Substitutions in a minibinder against a bacterial DUF2889 domain-containing protein

The target is a bacterial DUF2889 domain-containing protein.

Target sequence: MVTFQRTQVVGAEFLDEHTIRFNGIQEDHIYGMEISMKVRIDDGTILQIQGHMKRYTNFVCPQAISVLPKAVGLSLREAEWDKQVMREIGRKGCEHLAEIIIECGRCLDSAILSRDLARALKENPDLRQEEFLNSRKR

Starting binder: NLRWRSRVISINVTVLSPDKDEADLREVGERAVKEFLEMLERKGIDVEDSDIKVRIKFEKIEEQ

Co-folded model of the target and the binder:
């Protein structure tokens, strides 16, 4: 019985109060690919994106590299943004790169929430997570 | 030559199998996470104890 395994890692770095960088890695038995993208936090707009193929993954996708700029300007806060990424980057280029972009984008709200919670706990170490989440409701 | 300065905030492992028991798939996924974390450490990517969310997702391999 053949079992397929794929692993994705997302890292985040706040560059300033308005900009976050995501680094994404996706690996399976055959392929290993990486991206780095800068995102404007307020509206989720992708400002810059780069892709890199690892040395051991003999994976070369020239058209995938040429379509990455099409992700610039796309907003991670618009409805069905993930389907748009798969359509513009995946189907026209490389599905692996599109998958990494999508996983990074799914982390945007969680990254912001984690940062804000860490800041709130610094000011009030007894703060409970539910209290924090309730204070952010509209 | 990627200089990884980002803090790891998510690790997703997807295991696709036609029809294995959930317990078997969970064991495969847990082993995969351990092996992947060791690989990240060998690459010099720091996954120190932080608010990292690890997700193991099991999907059926079926035509859909």
């Amino acid at each position: 019985m053949v079992t397929f395994q794929r692993t994705q890692v997302v890292g985040a770095e706040f560059l300033d109060e308005h900009t976050i960088r995501f680094n994404g890695i996706q690996e399976d038995h055959i392929y290993g690919m990486e991206i780095s993208m800068k995102v404007r936090i307020d509206d989720g707009t992708i400002l810059q994106i780069q892709g890199h193929m690892k040395r051991y993954t003999n994976f070369v996708c020239p058209q995938a590299i040429s379509v990455l700029p099409k992700a610039v300007g796309l907003s991670l806060r618009e409805a069905e943004w993930d389907k748009q990424v798969m359509r513009e980057i995946g189907r026209k280029g490389c599905e692996h790169l599109a998958e990494i972009i999508i996983e990074c984008g799914r982390c945007l709200d969680s990254a912001i929430l984690s940062r804000d919670l860490a800041r709130a706990l610094k000011e009030n170490p007894d703060l409970r997570q539910e209290e924090f989440l309730n204070s952010r409701k509209r | 030559n990627l200089r990884w300065r980002s803090r790891v905030i998510s690790i997703n492992v997807t295991v696709l199998s036609p029809d294995k028991d959930e317990a078997d798939l969970r064991e495969v996924g847990e082993r995969a996470v351990k092996e992947f974390l060791e690989m990240l450490e060998r690459k010099g990517i720091d996954v120190e104890d932080s608010d990292i969310k690890v997700r193991i997702k099991f999907e059926k391999i079926e035509e859909q």

All structures and outcomes here are computed predictions, untested by experiment.

1. What does p.Arg7Asn + p.Ala32Thr do? Binder Arg7 pairs its backbone with target Ala12, and helix residue Ala32 grazes target Gln5. Predicted affinity is about unchanged, so the starting design stays. Asn7 keeps the pairing, Thr32 hydrogen-bonds to target Gln5, and the binder shifts without evident benefit.

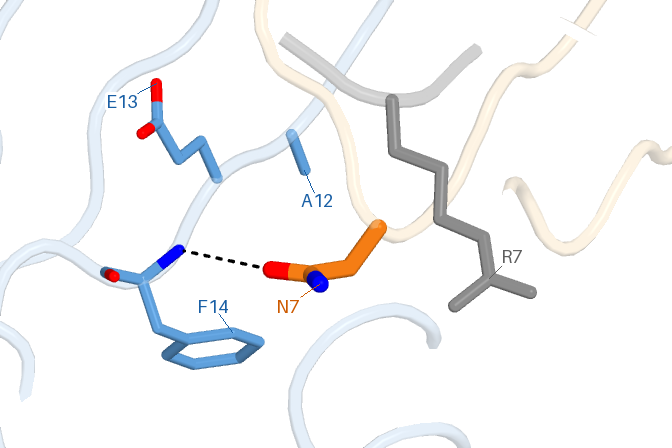
p.Arg7Asn, with the old side chain gray, the new one orange, and target Ala12, Glu13 and Phe14 blue. Here and below, any dashes link polar atoms that lie close in one sampled model; the text counts only contacts that most of the models share.

2. How does p.Arg7Tyr + p.Val28Thr + p.Lys43Val fare? Besides Arg7, it replaces two helix residues: Val28, which brushes target Thr3, and Lys43, which has no lasting contact. The mutant comes out behind in the prediction. It cannot be placed reliably on the target, so contacts offer no explanation.

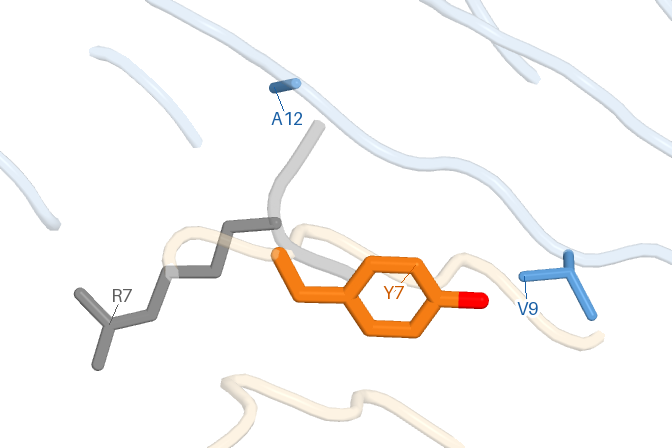
p.Arg7Tyr laid onto the earlier pose, with target Val9 and Ala12.

3. What follows from p.Val15Asp + p.Leu16Ile + p.Phe36Ile? On the binder's first strand, Val15 grazes target Thr3 and Phe4, and Leu16 pairs with Phe4; helix residue Phe36 rests on target Thr7 and Val9. Predicted affinity decreases. The binding position becomes uncertain, perhaps because a charge at 15 unsettles the strand.

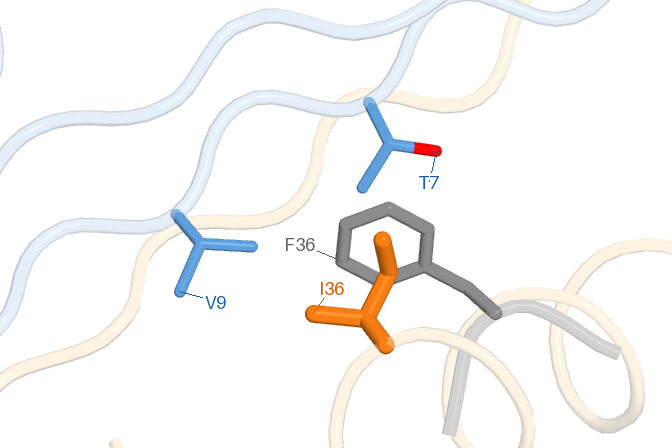
p.Phe36Ile beside target Thr7 and Val9.

4. What about p.Leu2Met + p.Arg7Leu + p.Ser10Asn? Loop residue Leu2 has no steady partner, while Arg7 and Ser10 pair with target Ala12 and Val10, respectively. The modelled interaction gets weaker. No dependable arrangement emerges; asparagine's low preference for strands may contribute.

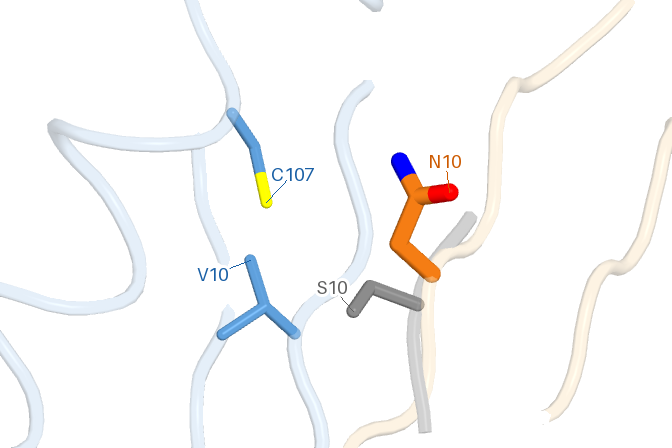
p.Ser10Asn with target Val10 and Cys107.

5. How does p.Ser6Lys + p.Ser17Lys compare? Loop residue Ser6 lies against target Gly11 and Ala12 and hydrogen-bonds to Asn23; strand residue Ser17 brushes target Thr3. This is a poorer predicted binder. Its placement is unclear, but lysine may be too long for the space around position 6.

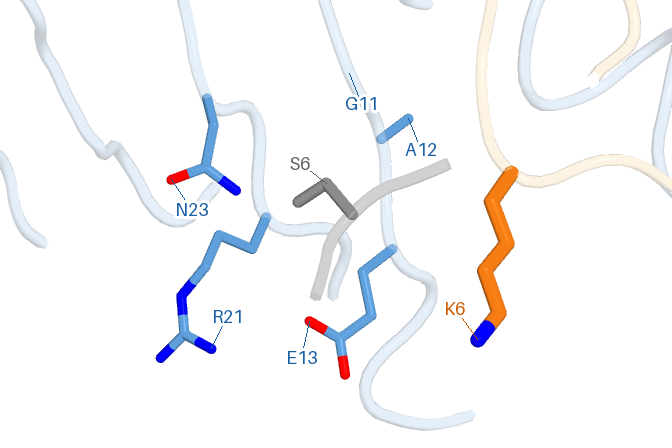
p.Ser6Lys laid onto the earlier pose, with target Gly11, Ala12, Glu13, Arg21 and Asn23.

6. What happens with p.Leu2Glu + p.Thr14Gly? Binder Leu2 lacks a regular contact, whereas Thr14 pairs with the backbone of target Arg6. Predicted affinity is lower. The complex is poorly defined, possibly because flexible glycine destabilizes the pairing strand.

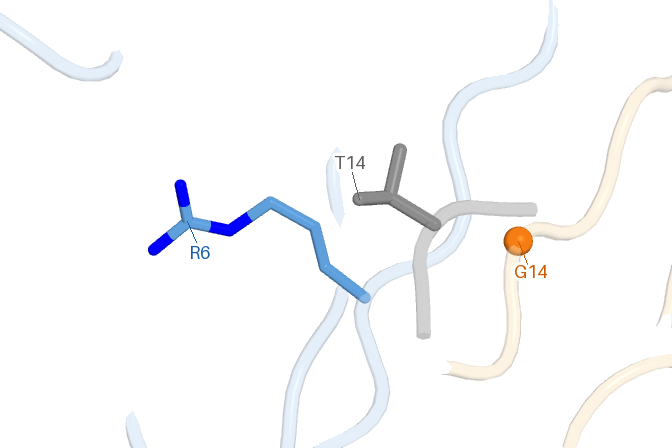
p.Thr14Gly beside target Arg6.

7. Where does p.Val13Ala + p.Asp19Ile + p.Met39Arg lead? Strand residue Val13 lightly touches target Arg6 and Thr7, loop residue Asp19 grazes target Met1, and helix residue Met39 has no stable contact. Predicted affinity decreases, leaving the start as the best design so far. The new contacts are uncertain; losing hydrophobic bulk at 13 and 39 might loosen the binder's fold.

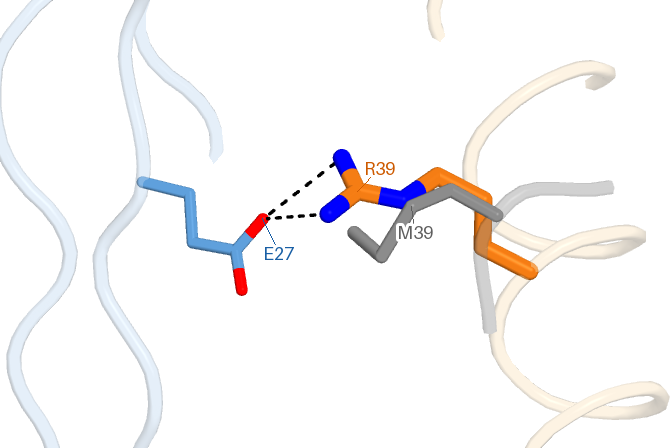
p.Met39Arg with target Glu27.

8. What does p.Val8Phe + p.Asn12Thr + p.Leu16Glu do? Along the first strand, Val8 rests on target Val9, Asn12 pairs with target Gln8 and hydrogen-bonds to Glu103, and Leu16 pairs with target Phe4. Predicted affinity increases, and this becomes the best design so far. The binder shifts, with Phe8 pairing with target Ala12 and nestling among Ala12, Cys107, Ser110, Ala111 and Ser114. Thr12 keeps only the backbone pairing, and Glu16 pairs with target Thr3 and Phe4. The ring plausibly fills a hollow lined by small side chains, although its effect is not isolated.

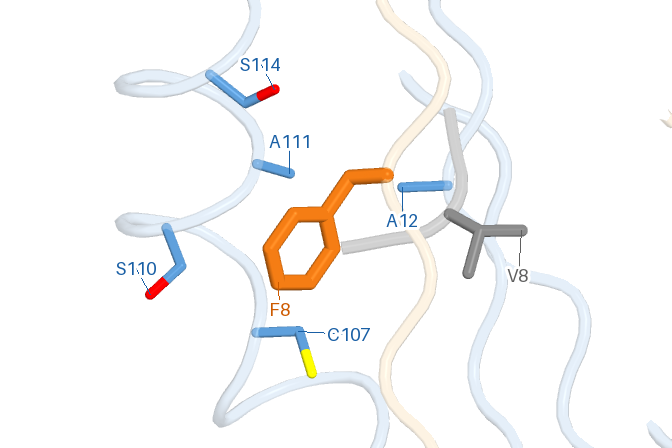
p.Val8Phe, the old binder laid onto the new pose, with target Ala12, Cys107, Ser110, Ala111 and Ser114.

9. How does p.Arg5His + p.Arg7Asp + p.Lys43Arg fare? Binder Arg7 now only grazes target Ala12 and Ser114; loop residue Arg5 and helix residue Lys43 lack steady partners. The prediction is essentially level, and the mutant is set aside. His5 meets target Glu13, while Asp7 bonds to the backbones of target Ala12 and Phe14. Arg43 approaches target Lys54, whose like charge might offset these gains.

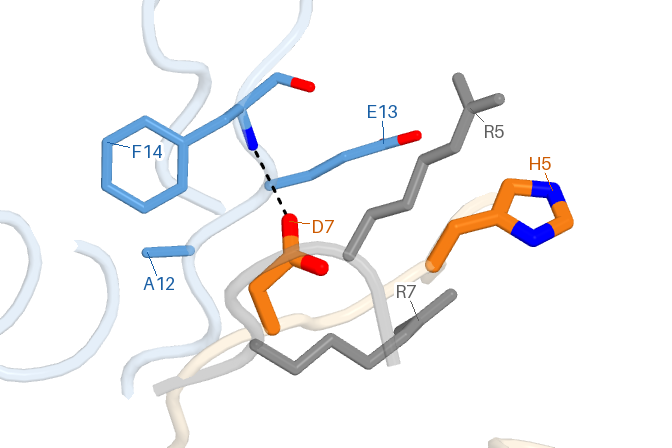
p.Arg7Asp and p.Arg5His with target Ala12, Glu13 and Phe14.

10. What comes of p.Ile9Glu + p.Ala32His? Strand residue Ile9 skims target Val9, Val10 and Gly11, and Ala32 skims target Gln5 and Thr7. The modelled interaction gets much weaker. No trustworthy placement remains; a charge beside valines or crowding by histidine could be responsible.

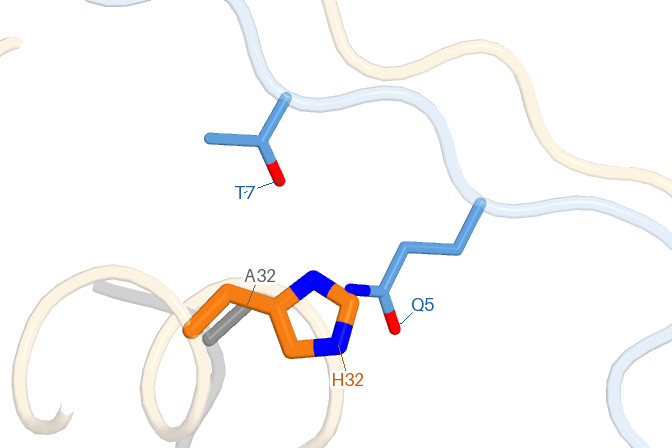
p.Ala32His laid onto the earlier pose, with target Gln5 and Thr7.

11. What about p.Ser10Asp + p.Thr12Ser + p.Lys43Glu? Binder Ser10 and Thr12 pair with target Val10 and Gln8, while Lys43 has no lasting partner. Predicted affinity is lower. The geometry is unresolved, perhaps because both strand replacements favor that conformation less than the originals.

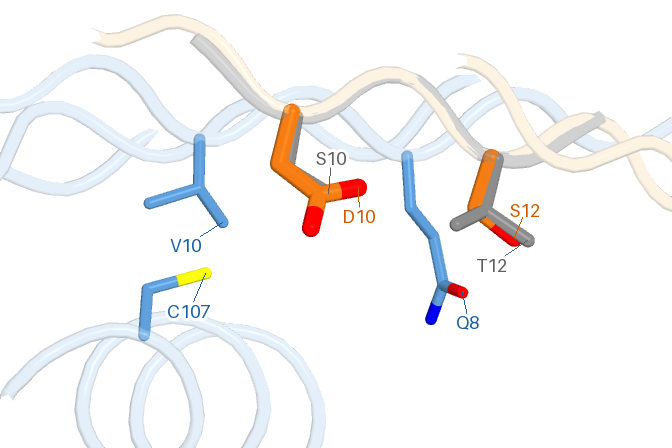
p.Ser10Asp and p.Thr12Ser with target Gln8, Val10 and Cys107.

12. How does p.Arg7Asp + p.Val28Arg + p.Phe36Ala compare? Arg7 grazes target Ala12 and Ser114, Val28 rests on target Val2, and Phe36 covers target Thr7, Val9 and Glu27. The mutant comes out ahead in the prediction and is carried forward. Asp7 again bonds to target Ala12 and Phe14 and lies against the latter, while Arg28 and Ala36 make only light contact. Asp7 may secure the strand's end, but it also appears in the level mutant 9, so the accompanying substitutions probably matter.

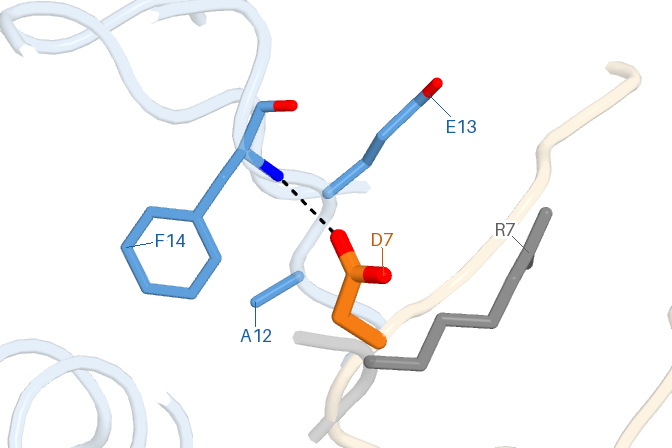
p.Arg7Asp beside target Ala12, Glu13 and Phe14.

13. What happens with p.Ser6Val + p.Lys20Leu + p.Lys43Arg? Ser6 brushes target Gly11 and Ala12, and loop residue Lys20 has no regular contact. Binder Lys43 now touches target Ile25 and forms a salt bridge with Glu34, near Lys54. The modelled interaction gets stronger, and all three are kept. Val6 sits against target Gly11, Leu20 stays free, and Arg43 retains the bridge and the nearby like charge. Valine may help by covering the surface that glycine leaves open.

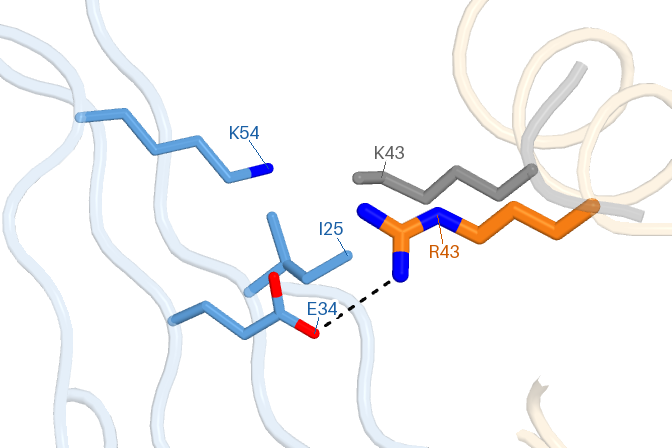
p.Lys43Arg with target Ile25, Glu34 and Lys54.

14. Where does p.Leu25Met + p.Ile61Glu lead? Helix residue Leu25 just reaches target Thr3, and loop residue Ile61 just reaches target Val2. This is a better predicted binder, and it becomes the best design so far. Met25 leans on target Val2 and Glu61 hydrogen-bonds to target Thr3. Neighboring contacts rearrange, suggesting a closer fit around the target's N-terminus.

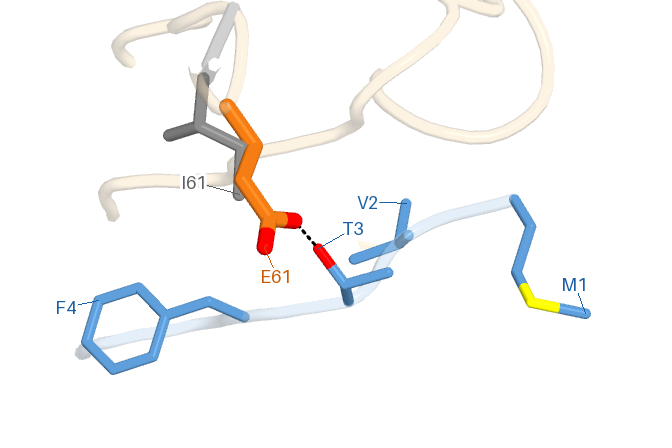
p.Ile61Glu with target Met1, Val2, Thr3 and Phe4.

15. What follows from p.Ile9Val + p.Asp19Glu + p.Lys53Ile? Ile9 grazes target Val10, Asp19 hydrogen-bonds to the backbone of target Met1, and Lys53, on the second strand, hydrogen-bonds to target Ser110. Predicted affinity decreases sharply. The new valine touches only lightly and both hydrogen bonds vanish, as does binder Met39's contact with target Val9. These losses may together explain the drop.

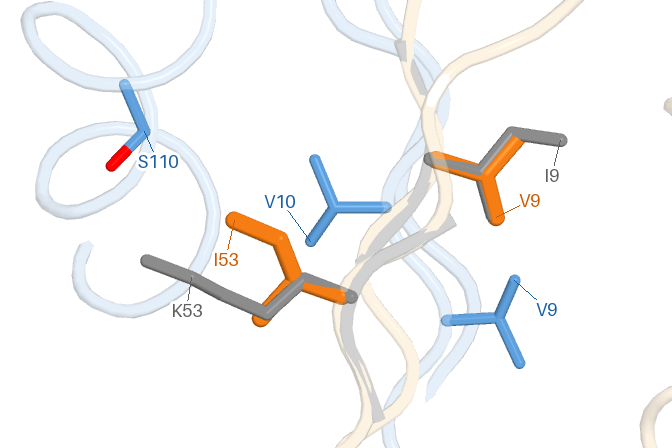
p.Ile9Val and p.Lys53Ile with target Val9, Val10 and Ser110.

16. What does p.Arg5His + p.Ile45Val do? Binder Arg5 now forms a salt bridge with target Glu13, while loop residue Ile45 has no steady partner. Predicted affinity is higher, and both are kept. His5 gives up the bridge and Val45 remains free, but binder Trp4 gains contact with target Val10, and Val6 with target Ala12. The loop may settle more closely; the substituted residues' own contacts do not explain the gain.

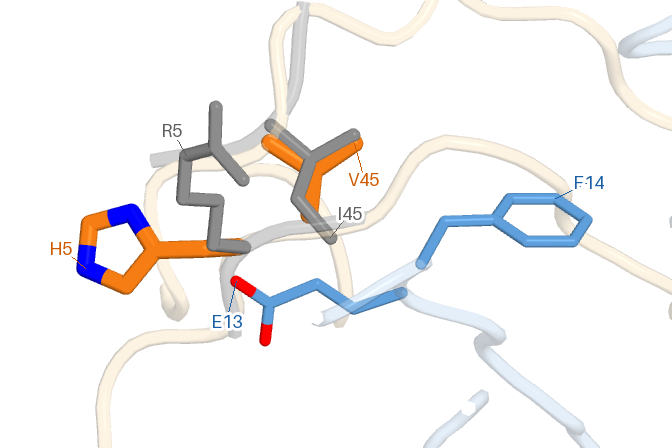
p.Arg5His and p.Ile45Val with target Glu13 and Phe14.

Mutant 16 is the best design overall, with far higher predicted affinity than the start and a confidently modelled interface. It combines the substitutions of mutants 8, 12, 13, 14 and 16.

Final binder: NLRWHVDFISITVTVESPDLDEADMRERGERAVKEALEMLERRGVDVEDSDIKVRIKFEKEEEQ

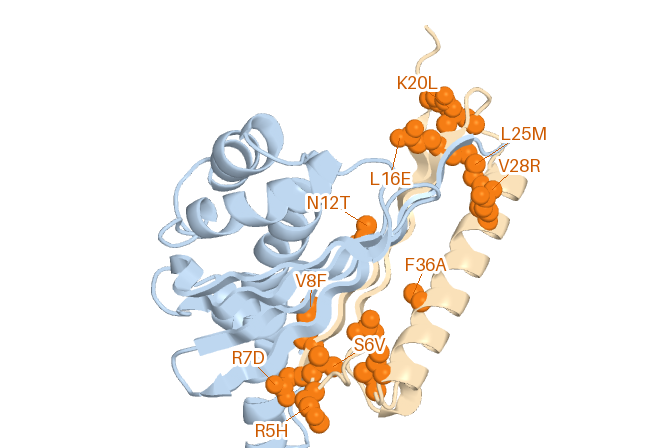
The final complex, with the target pale blue, the binder pale orange and side chains that differ from the start as orange spheres.

The predictions favor a binder strand whose positions 7, 8, 10, 12, 14 and 16 pair with the target backbone from Ala12 to Thr3. Strand-friendly side chains, such as threonine at 12 and 14, appear to suit its middle. The favored designs have an aromatic ring at 8, between target Ala12 and the helix bearing Cys107 to Ser114, and aspartate at 7 to reach the backbone of target Phe14.

Around that strand, they favor hydrophobic cover: Trp4 and Val6 near target Gly11, Ile11, Met39 and Leu40 on target Val9, and Val15 and Met25 on target Val2. Polar links complete the interface, with Asp19 and Glu61 bonding to target Met1 and Thr3, and Arg43 and Arg55 bridging to target Glu34 and Glu103.

The predictions argue against glycine at binder position 14, acidic residues at 9, 10 or 15, lysine at 6, and losing the hydrogen bonds from 19 and 53 together. Since every mutant combines substitutions, each of these preferences remains an inference.